# Antibody variants against an MmcQ/YjbR family DNA-binding protein

Target, an MmcQ/YjbR family DNA-binding protein from Bacteria: MTFEQAHEYLLSQPGAIEDRPFGSEVPVYKIGGKMFAYASPNNVPPSITIKLDPLLGQMLRSTYEAVKPGYHMNKEHWNTIALDGSILEDELLSWIDEAYMLVRSKLPKRIREQLQGSSPKS

Starting antibody Fv, heavy chain then light chain, each numbered sequentially from its first residue: VH: QVQLQETGGGLVQPGASMKLSCKASGFFATGYSRYWVRQRPGQGLEWVAWINIVFGSTDYNDKVKGRATITRDTSSNTAYLQMSSLTSEDTAVYYCARRTVLGEYWGQGTTVTVSS VL: DIVLTQTPLTLPVSPGQRATISCRASQSLTKKLLLGFQWYQQKPGQPPKLLVYWASILGSGVPARFSGSGSGTDFTLTIHPVEPEDFATYFCQQRLSYPLTFGGGTKLEIK

Modelled complex:
């Protein structure tokens, strides 16, 4: 999976927005004002860093060489994934889904309902 | 909470075609592997077809290859399974499933009966 | 394809006893298979219900009397003590590679 494919999938999540809080080369992906992922497209290979349940993160880091603890972030929750082709695409998509759902699930109920109601209609 | 609903089952004649639908509803992550699994009366689970809705990749069980087509409509969050040249061996409950990191979300199933 | 061989096909037990169900995988992919190995329960007229994921972690709402274990190619589901609602068919599944494959099933029956 290329960085461009990962980027598009991250933004395809309902209510997801891209932010660049320091005008930088690091896109940040948010839902309801909370970050669920960021990317380092200029790394070789490019990488994404996603927030996961600590048990899932630990399992992935122990299973895949491409998965490392997130830099400067809570290492139990944040996982940096090298986009080096070693991970099946639909596995990686499922991990992005988990990151999105983890962060969304912790949003206040009012905000979660506003995100559903703010979706484009017609 | 994701819910999956299969429709399109019923009684069909041998040699006929069918088209099953799997609609996803509820607020959810994108989650784009859709999977058709069938279960013949009194038997185990057998995968039928798989689609990666994001990239459009598909695969089929050899028993249905050449007469089955899995497709998607992302605007309605619906996946379809079309099968032709049906025989009594295609009589089963057909489940739709969506892949997650932990397992699959399963629909309630739709029953296809091919009269002999 | 990864073939899953489940034993026994039918397992008669009395409520209160221990039930042990085995599943053997045709390939030894220890780390990756562990992550992709599941157990499902199915009652008549219902879809499969996830019991155990990652070989040993209980699904949401699954009672502690269920446990999964295994390594290499050999995996086990244990129910102790067996309760009346546990009489059902149990399937192992691998989702490490496509196609996803299932064991042939084990029917847990009242003795």
């Amino acid at each position: 999976m290329t960085f461009e494919q990962a980027h598009e999938y991250l933004l395809s999540q309902p209510g997801a927005i891209e932010d660049r809080p320091f005008g930088s080369e690091v896109p940040v992906y948010k839902i309801g004002g909370k970050m669920f992922a960021y990317a380092s497209p200029n790394n070789v290979p490019p990488s994404i860093t996603i927030k996961l349940d600590p048990l899932l993160g630990q399992m992935l880091r122990s299973t895949y060489e491409a998965v490392k603890p997130g830099y400067h972030m809570n290492k139990e929750h944040w996982n940096t994934i090298a986009l080096d082709g070693s991970i099946l695409e639909d596995e990686l998509l499922s991990w992005i889904d988990e990151a999105y759902m983890l962060v969304r699930s912790k949003l206040p109920k009012r905000i979660r309902e506003q995100l559903q109601g703010s979706s484009p209609k017609s | 909470q994701v819910q999956l609903q299969e429709t399109g089952g019923g009684l069909v004649q041998p040699g006929a075609s069918m088209k099953l639908s799997c609609k996803a509803s509820g607020f959810f992550a994108t989650g784009y592997s859709r999977y058709w699994v069938r279960q013949r009366p009194g038997q185990g689970l057998e995968w039928v077809a798989w689609i990666n809705i994001v990239f459009g990749s598909t695969d089929y069980n050899d028993k249905v290859k050449g007469r089955a087509t899995i497709t998607r409509d992302t605007s309605s969050n619906t996946a379809y399974l079309q099968m032709s040249s049906l025989t009594s061996e295609d009589t089963a409950v057909y489940y739709c499933a969506r892949r997650t990191v932990l397992g699959e979300y399963w629909g309630q199933g739709t029953t296809v009966t091919v009269s002999s | 394809d990864i073939v899953l061989t489940q034993t026994p096909l039918t397992l008669p037990v009395s409520p209160g006893q221990r039930a042990t169900i085995s599943c053997r995988a045709s390939q030894s992919l220890t780390k990756k298979l562990l992550l992709g190995f599941q157990w499902y329960q199915q009652k008549p007229g219902q879809p499969p219900k996830l019991l155990v994921y990652w070989a040993s972690i209980l699904g949401s709402g699954v009672p502690a009397r269920f446990s999964g274990s295994g390594s290499g190619t050999d995996f086990t589901l244990t129910i102790h003590p067996v309760e009346p609602e546990d009489f059902a068919t149990y399937f192992c599944q691998q989702r490490l590679s496509y196609p996803l494959t299932f064991g042939g099933g084990t029917k847990l029956e009242i003795k």

Nothing here was measured in a laboratory: the structures and the effects on binding are all computational predictions.

## Light-chain CDR3

The first variant changes the starting design, which serves as the first baseline, by one replacement, light R95Q. R95 sits in CDR-L3 and has no steady contact with the target in the baseline model. The replacement keeps a polar side chain but removes the positive charge.

R95Q is predicted to weaken binding, so the baseline keeps R95. The model does not place Q95 clearly enough to read any contacts from it. The direct contacts therefore don't explain the loss. One possible reason is charge: the target's nearby E89, D90 and E91 are acidic, and a positive residue may help even without a fixed partner.

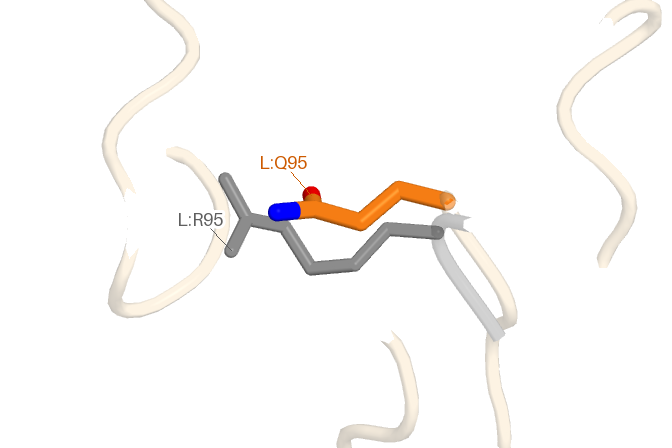
Light R95Q, with the old side chain in gray and the new one in orange; target residues would be blue, but none is close enough to be drawn. Only one of the repeated predictions is pictured each time, with dashes for its possible hydrogen bonds; the text counts only contacts that most of the models share.

## Heavy-chain CDR1 and CDR3

The next variant joins two heavy-chain replacements, Y32R + L102F. In CDR-H1, Y32 only grazes the target's Y9 and D97. In CDR-H3, L102 makes no steady contact.

The pair is predicted to bind more tightly, and both replacements enter the baseline. R32 now forms a salt bridge with D97, packs against it and hydrogen-bonds to Q13, while F102 packs on E98. Heavy V54 also gains contact with E8. A positive charge facing D97 and a larger side chain at 102 could each contribute, but this variant can't divide the credit between them.

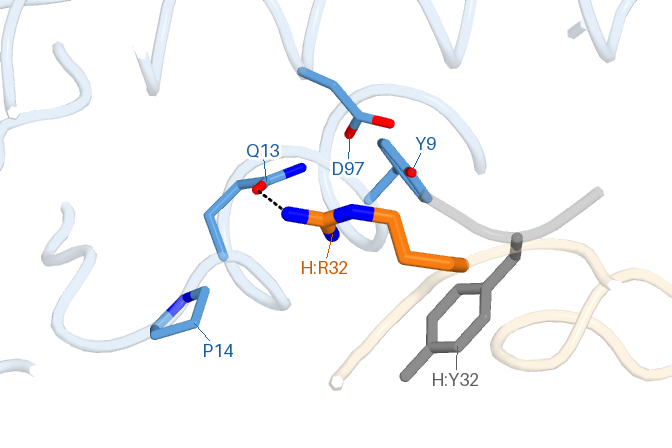
Heavy Y32R, shown with target residues Y9, Q13, P14 and D97.

Heavy R99G + light L96I comes next. Heavy R99, in CDR-H3, packs on the target's D90 and E91 and forms salt bridges with both. Light L96, in CDR-L3, lightly touches L88.

This variant is predicted to destabilize the complex and is not carried forward. G99 has no steady target contact, so both salt bridges are gone, whereas I96 grazes L88 just as L96 did. Heavy W50 also loses its packing on D90, and heavy V54 its packing on E8; light L35 gains Y64. The missing positive charge opposite two acids is the likelier cause, though the replacements were not tested separately.

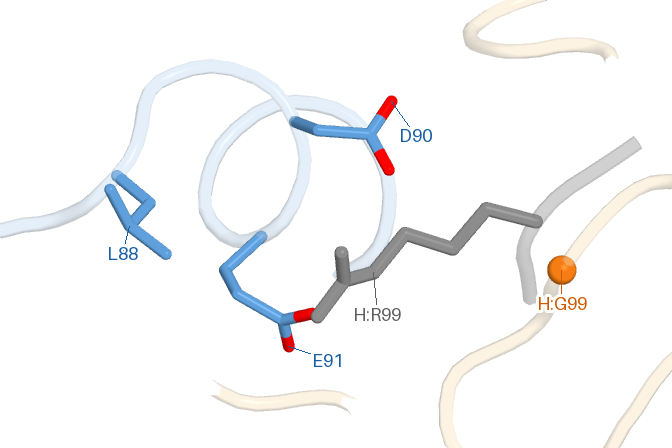
Heavy R99G, shown with target residues L88, D90 and E91.

Heavy R32Y returns one position to its starting residue while F102 stays in place. In the baseline, R32 has its salt bridge and packing with the target's D97 and its hydrogen bond to Q13.

The modelled interaction is about as strong as before, and the baseline keeps R32. Y32 gives up the D97 and Q13 contacts but packs on Y9, to which its backbone also hydrogen-bonds. One set of contacts seems to make up for the other. Since arginine is not clearly needed here once F102 is present, L102F may account for much of the earlier gain, although it was never tested alone.

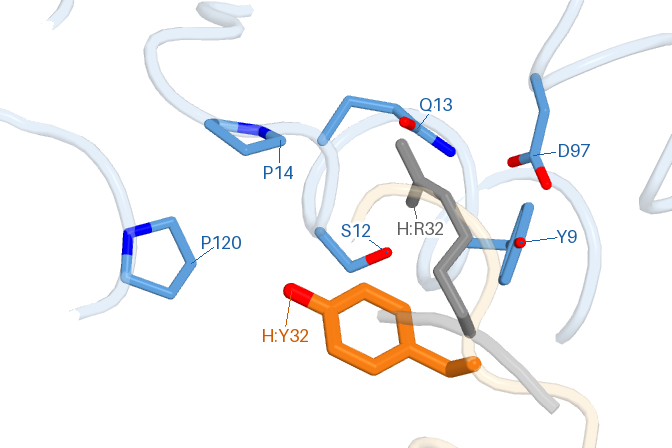
Heavy R32Y, shown with target residues Y9, S12, Q13, P14, D97 and P120.

Heavy F28T + light Y98T shortens an aromatic side chain in each chain. Heavy F28, in CDR-H1, packs on the target's Y100 and M101. Light Y98, in CDR-L3, hydrogen-bonds to D90.

The variant is predicted to weaken binding by a large margin, and the baseline is unchanged. T28 merely grazes P120, and T98 merely grazes L88. Heavy R32 loses its contacts with Q13 and D97 as well, and heavy R99 no longer packs on D90. Light R95 picks up salt bridges with D90 and E91, which evidently don't compensate in the prediction. The loss of two large aromatic groups is a reasonable explanation, but the share of each is unknown.

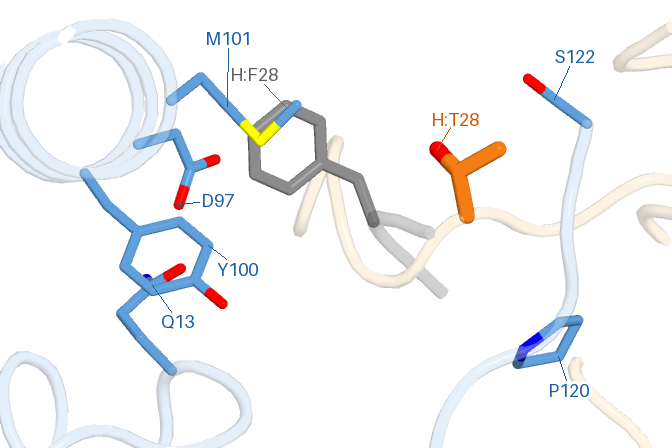
Heavy F28T, shown with target residues Q13, D97, Y100, M101, P120 and S122.

## Light-chain loops

Light W54L is a single replacement in CDR-L2. W54 packs on the target's L56 and M59, two hydrophobic residues, and leucine offers a smaller hydrophobic side chain in its place.

W54L is predicted to bind more weakly, so W54 stays. L54 still packs on M59 but no longer on L56, while light L35 gains contact with Y64. The likely reason is size: leucine is hydrophobic too, but it covers less of this greasy patch than tryptophan does.

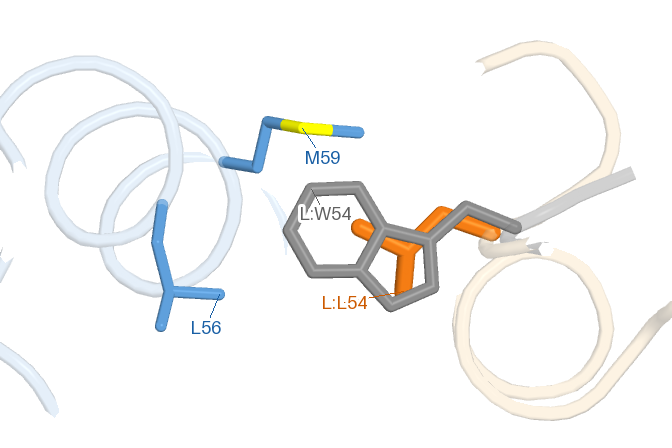
Light W54L, shown with target residues L56 and M59.

Light G36Q adds a side chain where there was none. G36 lies in CDR-L1 and makes no steady target contact in the baseline.

The complex is predicted to be stabilized, and Q36 joins the baseline. The new glutamine hydrogen-bonds to the target's Y64 and E91. On the heavy chain, F55 gains packing on M1, while R32 loses its hydrogen bond to Q13. A polar side chain that meets two polar partners, at a position that previously offered nothing, is the simplest reading of the gain.

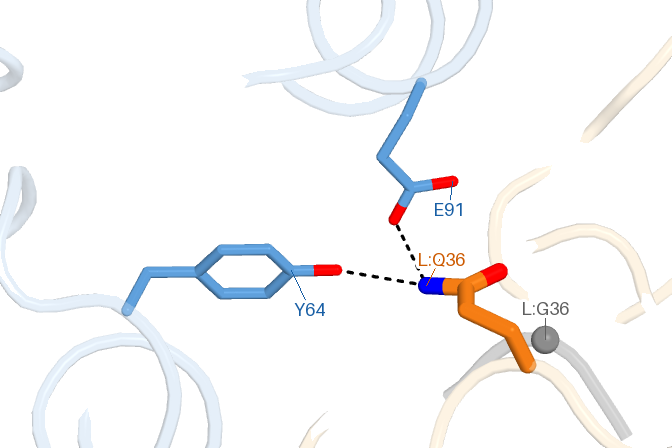
Light G36Q, shown with target residues Y64 and E91.

Light L35F is one position away, also in CDR-L1. L35 packs on the target's M59 and T63, and phenylalanine is a larger, aromatic replacement.

The modelled interaction neither strengthens nor weakens appreciably, so L35 remains in the baseline. F35 packs on L56, M59, L60 and Y64, a broader set than before. Heavy R99 gains a salt bridge with D90, while heavy F28 loses P14. The wider contact brings no predicted benefit, and the contacts do not explain why; both residues are hydrophobic, which may be what matters most here.

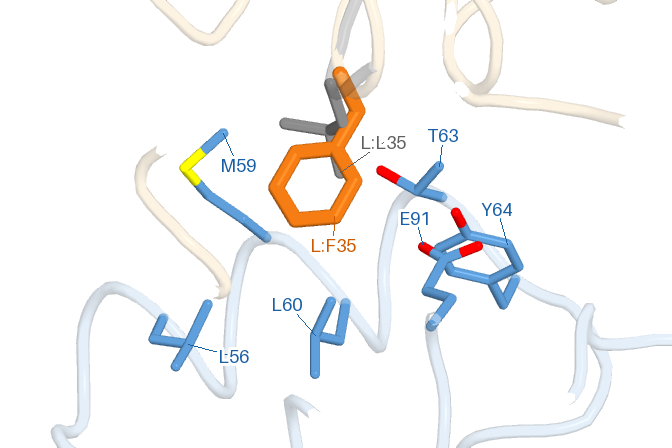
Light L35F, shown with target residues L56, M59, L60, T63, Y64 and E91.

Light R95S revisits CDR-L3 with a smaller, uncharged residue. R95 now has only a faint contact with the target's L88.

R95S is predicted to destabilize the complex strongly, and R95 is retained. S95 has no steady contact. Changes also appear on the heavy chain: W50 loses E89, F55 loses M1 and V101 loses L56, while F27 gains Y100 and F55 gains L93. As with glutamine, the charge is gone, which again suggests that a positive residue suits this acidic neighborhood. The direct contacts alone would not predict so large an effect.

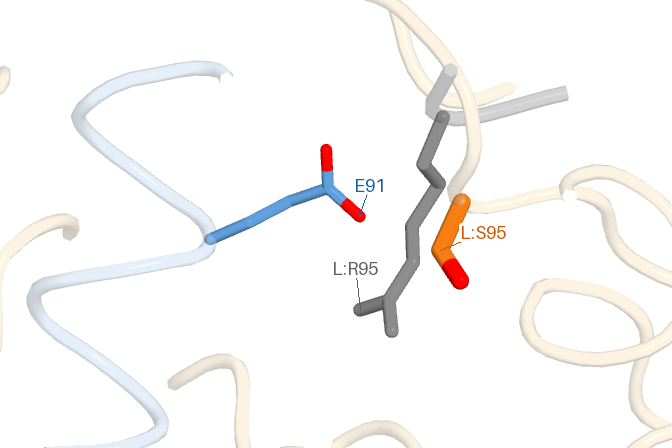
Light R95S, shown with target residue E91.

## Heavy-chain CDR1, CDR3 and neighboring light-chain loops

Heavy F28I + Y35F alters two CDR-H1 residues. F28 packs on the target's Q13, P14, Y100 and M101, while Y35 lightly touches D90.

The pair is predicted to bind far more weakly, and neither replacement is kept. Neither I28 nor F35 has a steady target contact. Heavy N52 loses its hydrogen bond to E89, and light K32 trades packing on Y64 for a salt bridge with E65. I28 lacks an aromatic ring and F35 lacks the polar hydroxyl that could serve D90; either could contribute, and the variant doesn't say which dominates.

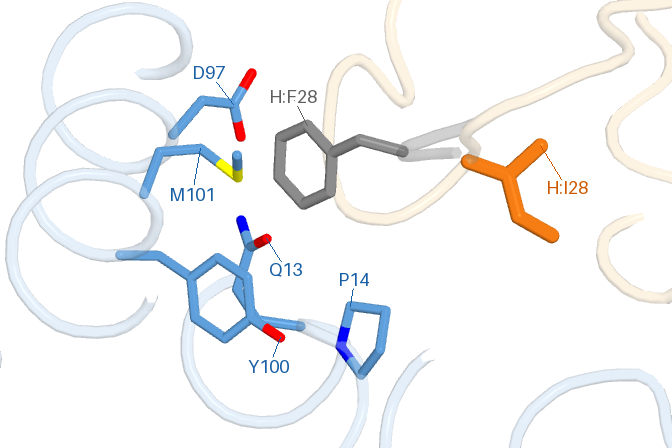
Heavy F28I, shown with target residues Q13, P14, D97, Y100 and M101.

Heavy V101P is a single replacement in CDR-H3. V101 packs on the target's L56, S94, W95 and E98.

With proline, the modelled interaction gets stronger, and P101 enters the baseline. P101 keeps L56, S94 and E98 but not W95, so its own contacts don't account for the gain. CDR-H1 shifts as well: F27 exchanges M101 and R104 for L115, and F28 leaves P14 but packs on R104, with a backbone hydrogen bond to the same residue. These changes accompany the improvement, but whether they cause it is uncertain.

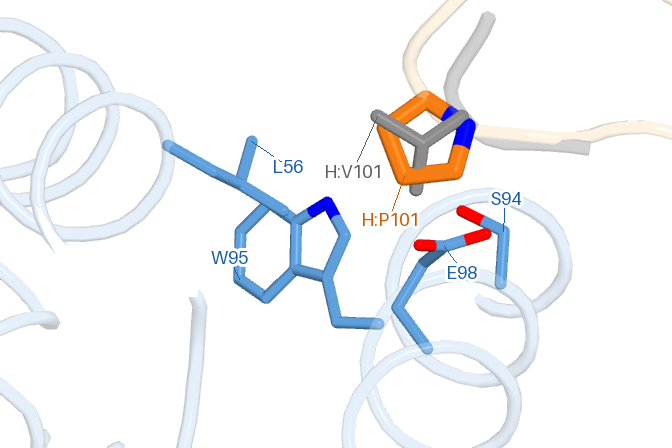
Heavy V101P, shown with target residues L56, S94, W95 and E98.

Heavy R32K swaps one positive residue for another. In the current baseline, R32 packs on the target's Y9 and its backbone hydrogen-bonds there; the earlier salt bridge with D97 is no longer present.

There is no appreciable predicted change, and R32 stays. K32 makes the same two contacts with Y9. Elsewhere, heavy F27 and F28 lose L115, F28 loses its backbone hydrogen bond to R104, and T30 gains P14. Matching charge and matching contacts at position 32 fit the level result.

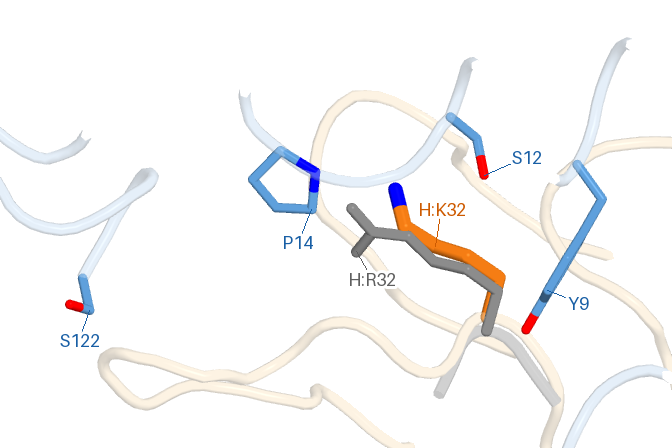
Heavy R32K, shown with target residues Y9, S12, P14 and S122.

Heavy A29V modestly enlarges a small CDR-H1 side chain. A29 only brushes the target's P14.

The prediction holds steady, and A29 is retained. V29 brushes P14 in the same way, so the extra bulk seems to find nothing new to touch.

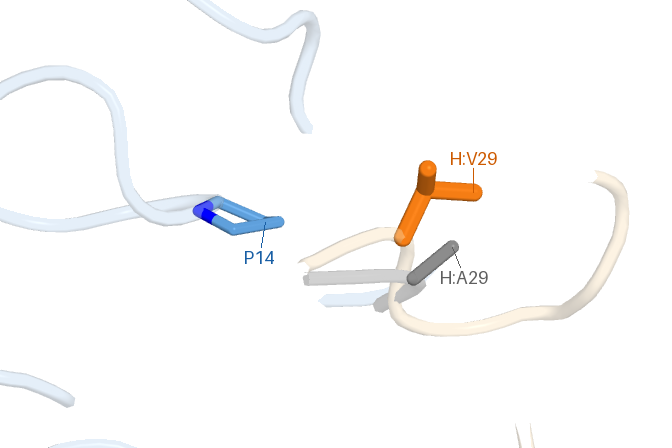
Heavy A29V, shown with target residue P14.

Light L35F returns on the updated baseline, which now includes P101. Here L35 packs on the target's M59, T63 and Y64.

Once more, predicted binding is about level, and L35 stays. F35 keeps all three contacts and adds L60, while light Y98 gains a hydrogen bond to D90. As before, leucine and phenylalanine appear interchangeable, perhaps because both meet the need for a hydrophobic side chain.

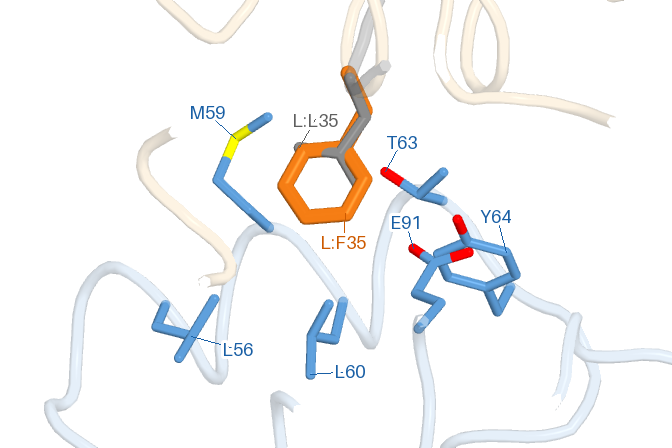
Light L35F on the updated baseline, shown with target residues L56, M59, L60, T63, Y64 and E91.

Heavy A29V + light I57F pairs the CDR-H1 replacement with one in CDR-L2. A29 brushes the target's P14, and I57 makes no steady contact.

The modelled strength is again much the same, and neither replacement is adopted. V29 still brushes P14, and F57 reaches L55 only faintly. Heavy F27 loses L115, N52 its hydrogen bond to E89 and F102 its packing on L56. The contacts do not show why these losses leave the prediction level.

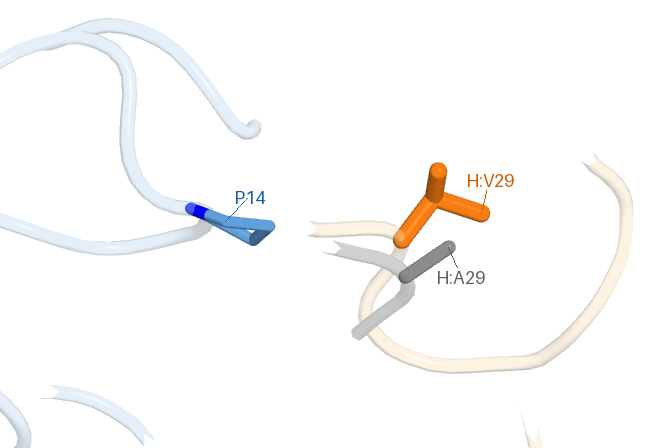
Heavy A29V from the paired variant, shown with target residue P14.

Heavy F28P tests position 28 without a partner. F28 packs on the target's R104, R112, L115 and Q116, and its backbone hydrogen-bonds to R104.

The complex is predicted to be about as stable as the baseline, which keeps F28. P28 packs on M101 and R104 only, without the backbone hydrogen bond. Fewer contacts would suggest a loss, so the contacts don't explain this result.

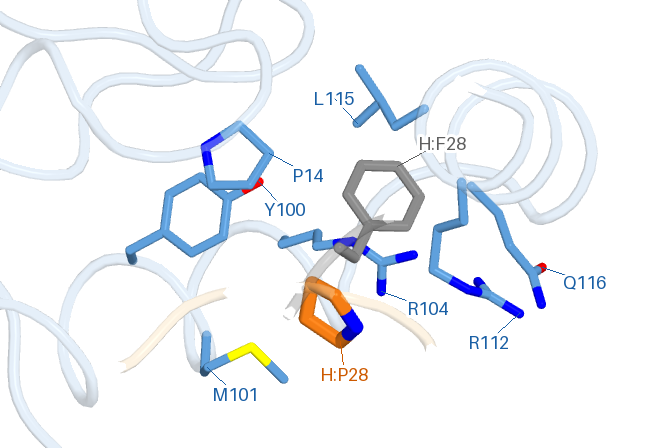
Heavy F28P, shown with target residues P14, Y100, M101, R104, R112, L115 and Q116.

The best design overall therefore carries heavy Y32R, V101P and L102F with light G36Q, and is predicted to bind far more tightly than the starting design.

Final design, heavy chain then light chain: VH: QVQLQETGGGLVQPGASMKLSCKASGFFATGRSRYWVRQRPGQGLEWVAWINIVFGSTDYNDKVKGRATITRDTSSNTAYLQMSSLTSEDTAVYYCARRTPFGEYWGQGTTVTVSS VL: DIVLTQTPLTLPVSPGQRATISCRASQSLTKKLLLQFQWYQQKPGQPPKLLVYWASILGSGVPARFSGSGSGTDFTLTIHPVEPEDFATYFCQQRLSYPLTFGGGTKLEIK

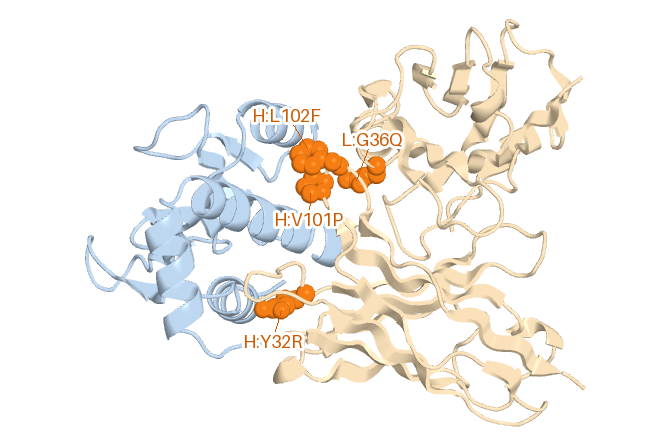
The whole final complex, with the target in pale blue, the binder in pale orange and the side chains that differ from the start as orange spheres.

## What this target wants from a binder

The predictions favor positive charge facing the target's acidic stretch, E89, D90 and E91. Light R95 is the clearest case, since both uncharged replacements are predicted to weaken binding. Heavy R99 probably matters too, through its salt bridges with D90 and E91, but it was only tested alongside another replacement. Polar groups also suit this stretch: light Q36 reaches E91 and Y64, and heavy W50, S33 and Y35 hydrogen-bond to D90.

Around L56 and M59, the predictions favor hydrophobic side chains. Light W54 should stay large, while light 35 accepts leucine or phenylalanine. Proline is favored at heavy 101, and phenylalanine at heavy 102 is probably helpful.

CDR-H1 is more forgiving in places. Heavy 32 accepts arginine, lysine or tyrosine, and heavy 29 accepts alanine or valine. Heavy F28 makes many contacts, yet proline alone holds level there; the large losses with threonine and isoleucine came with changes at light Y98 and heavy Y35, so those tyrosines deserve caution as well.

What the predictions advise against is removing positive charge near the acids, shrinking light W54, or assuming that more contacts always mean stronger binding.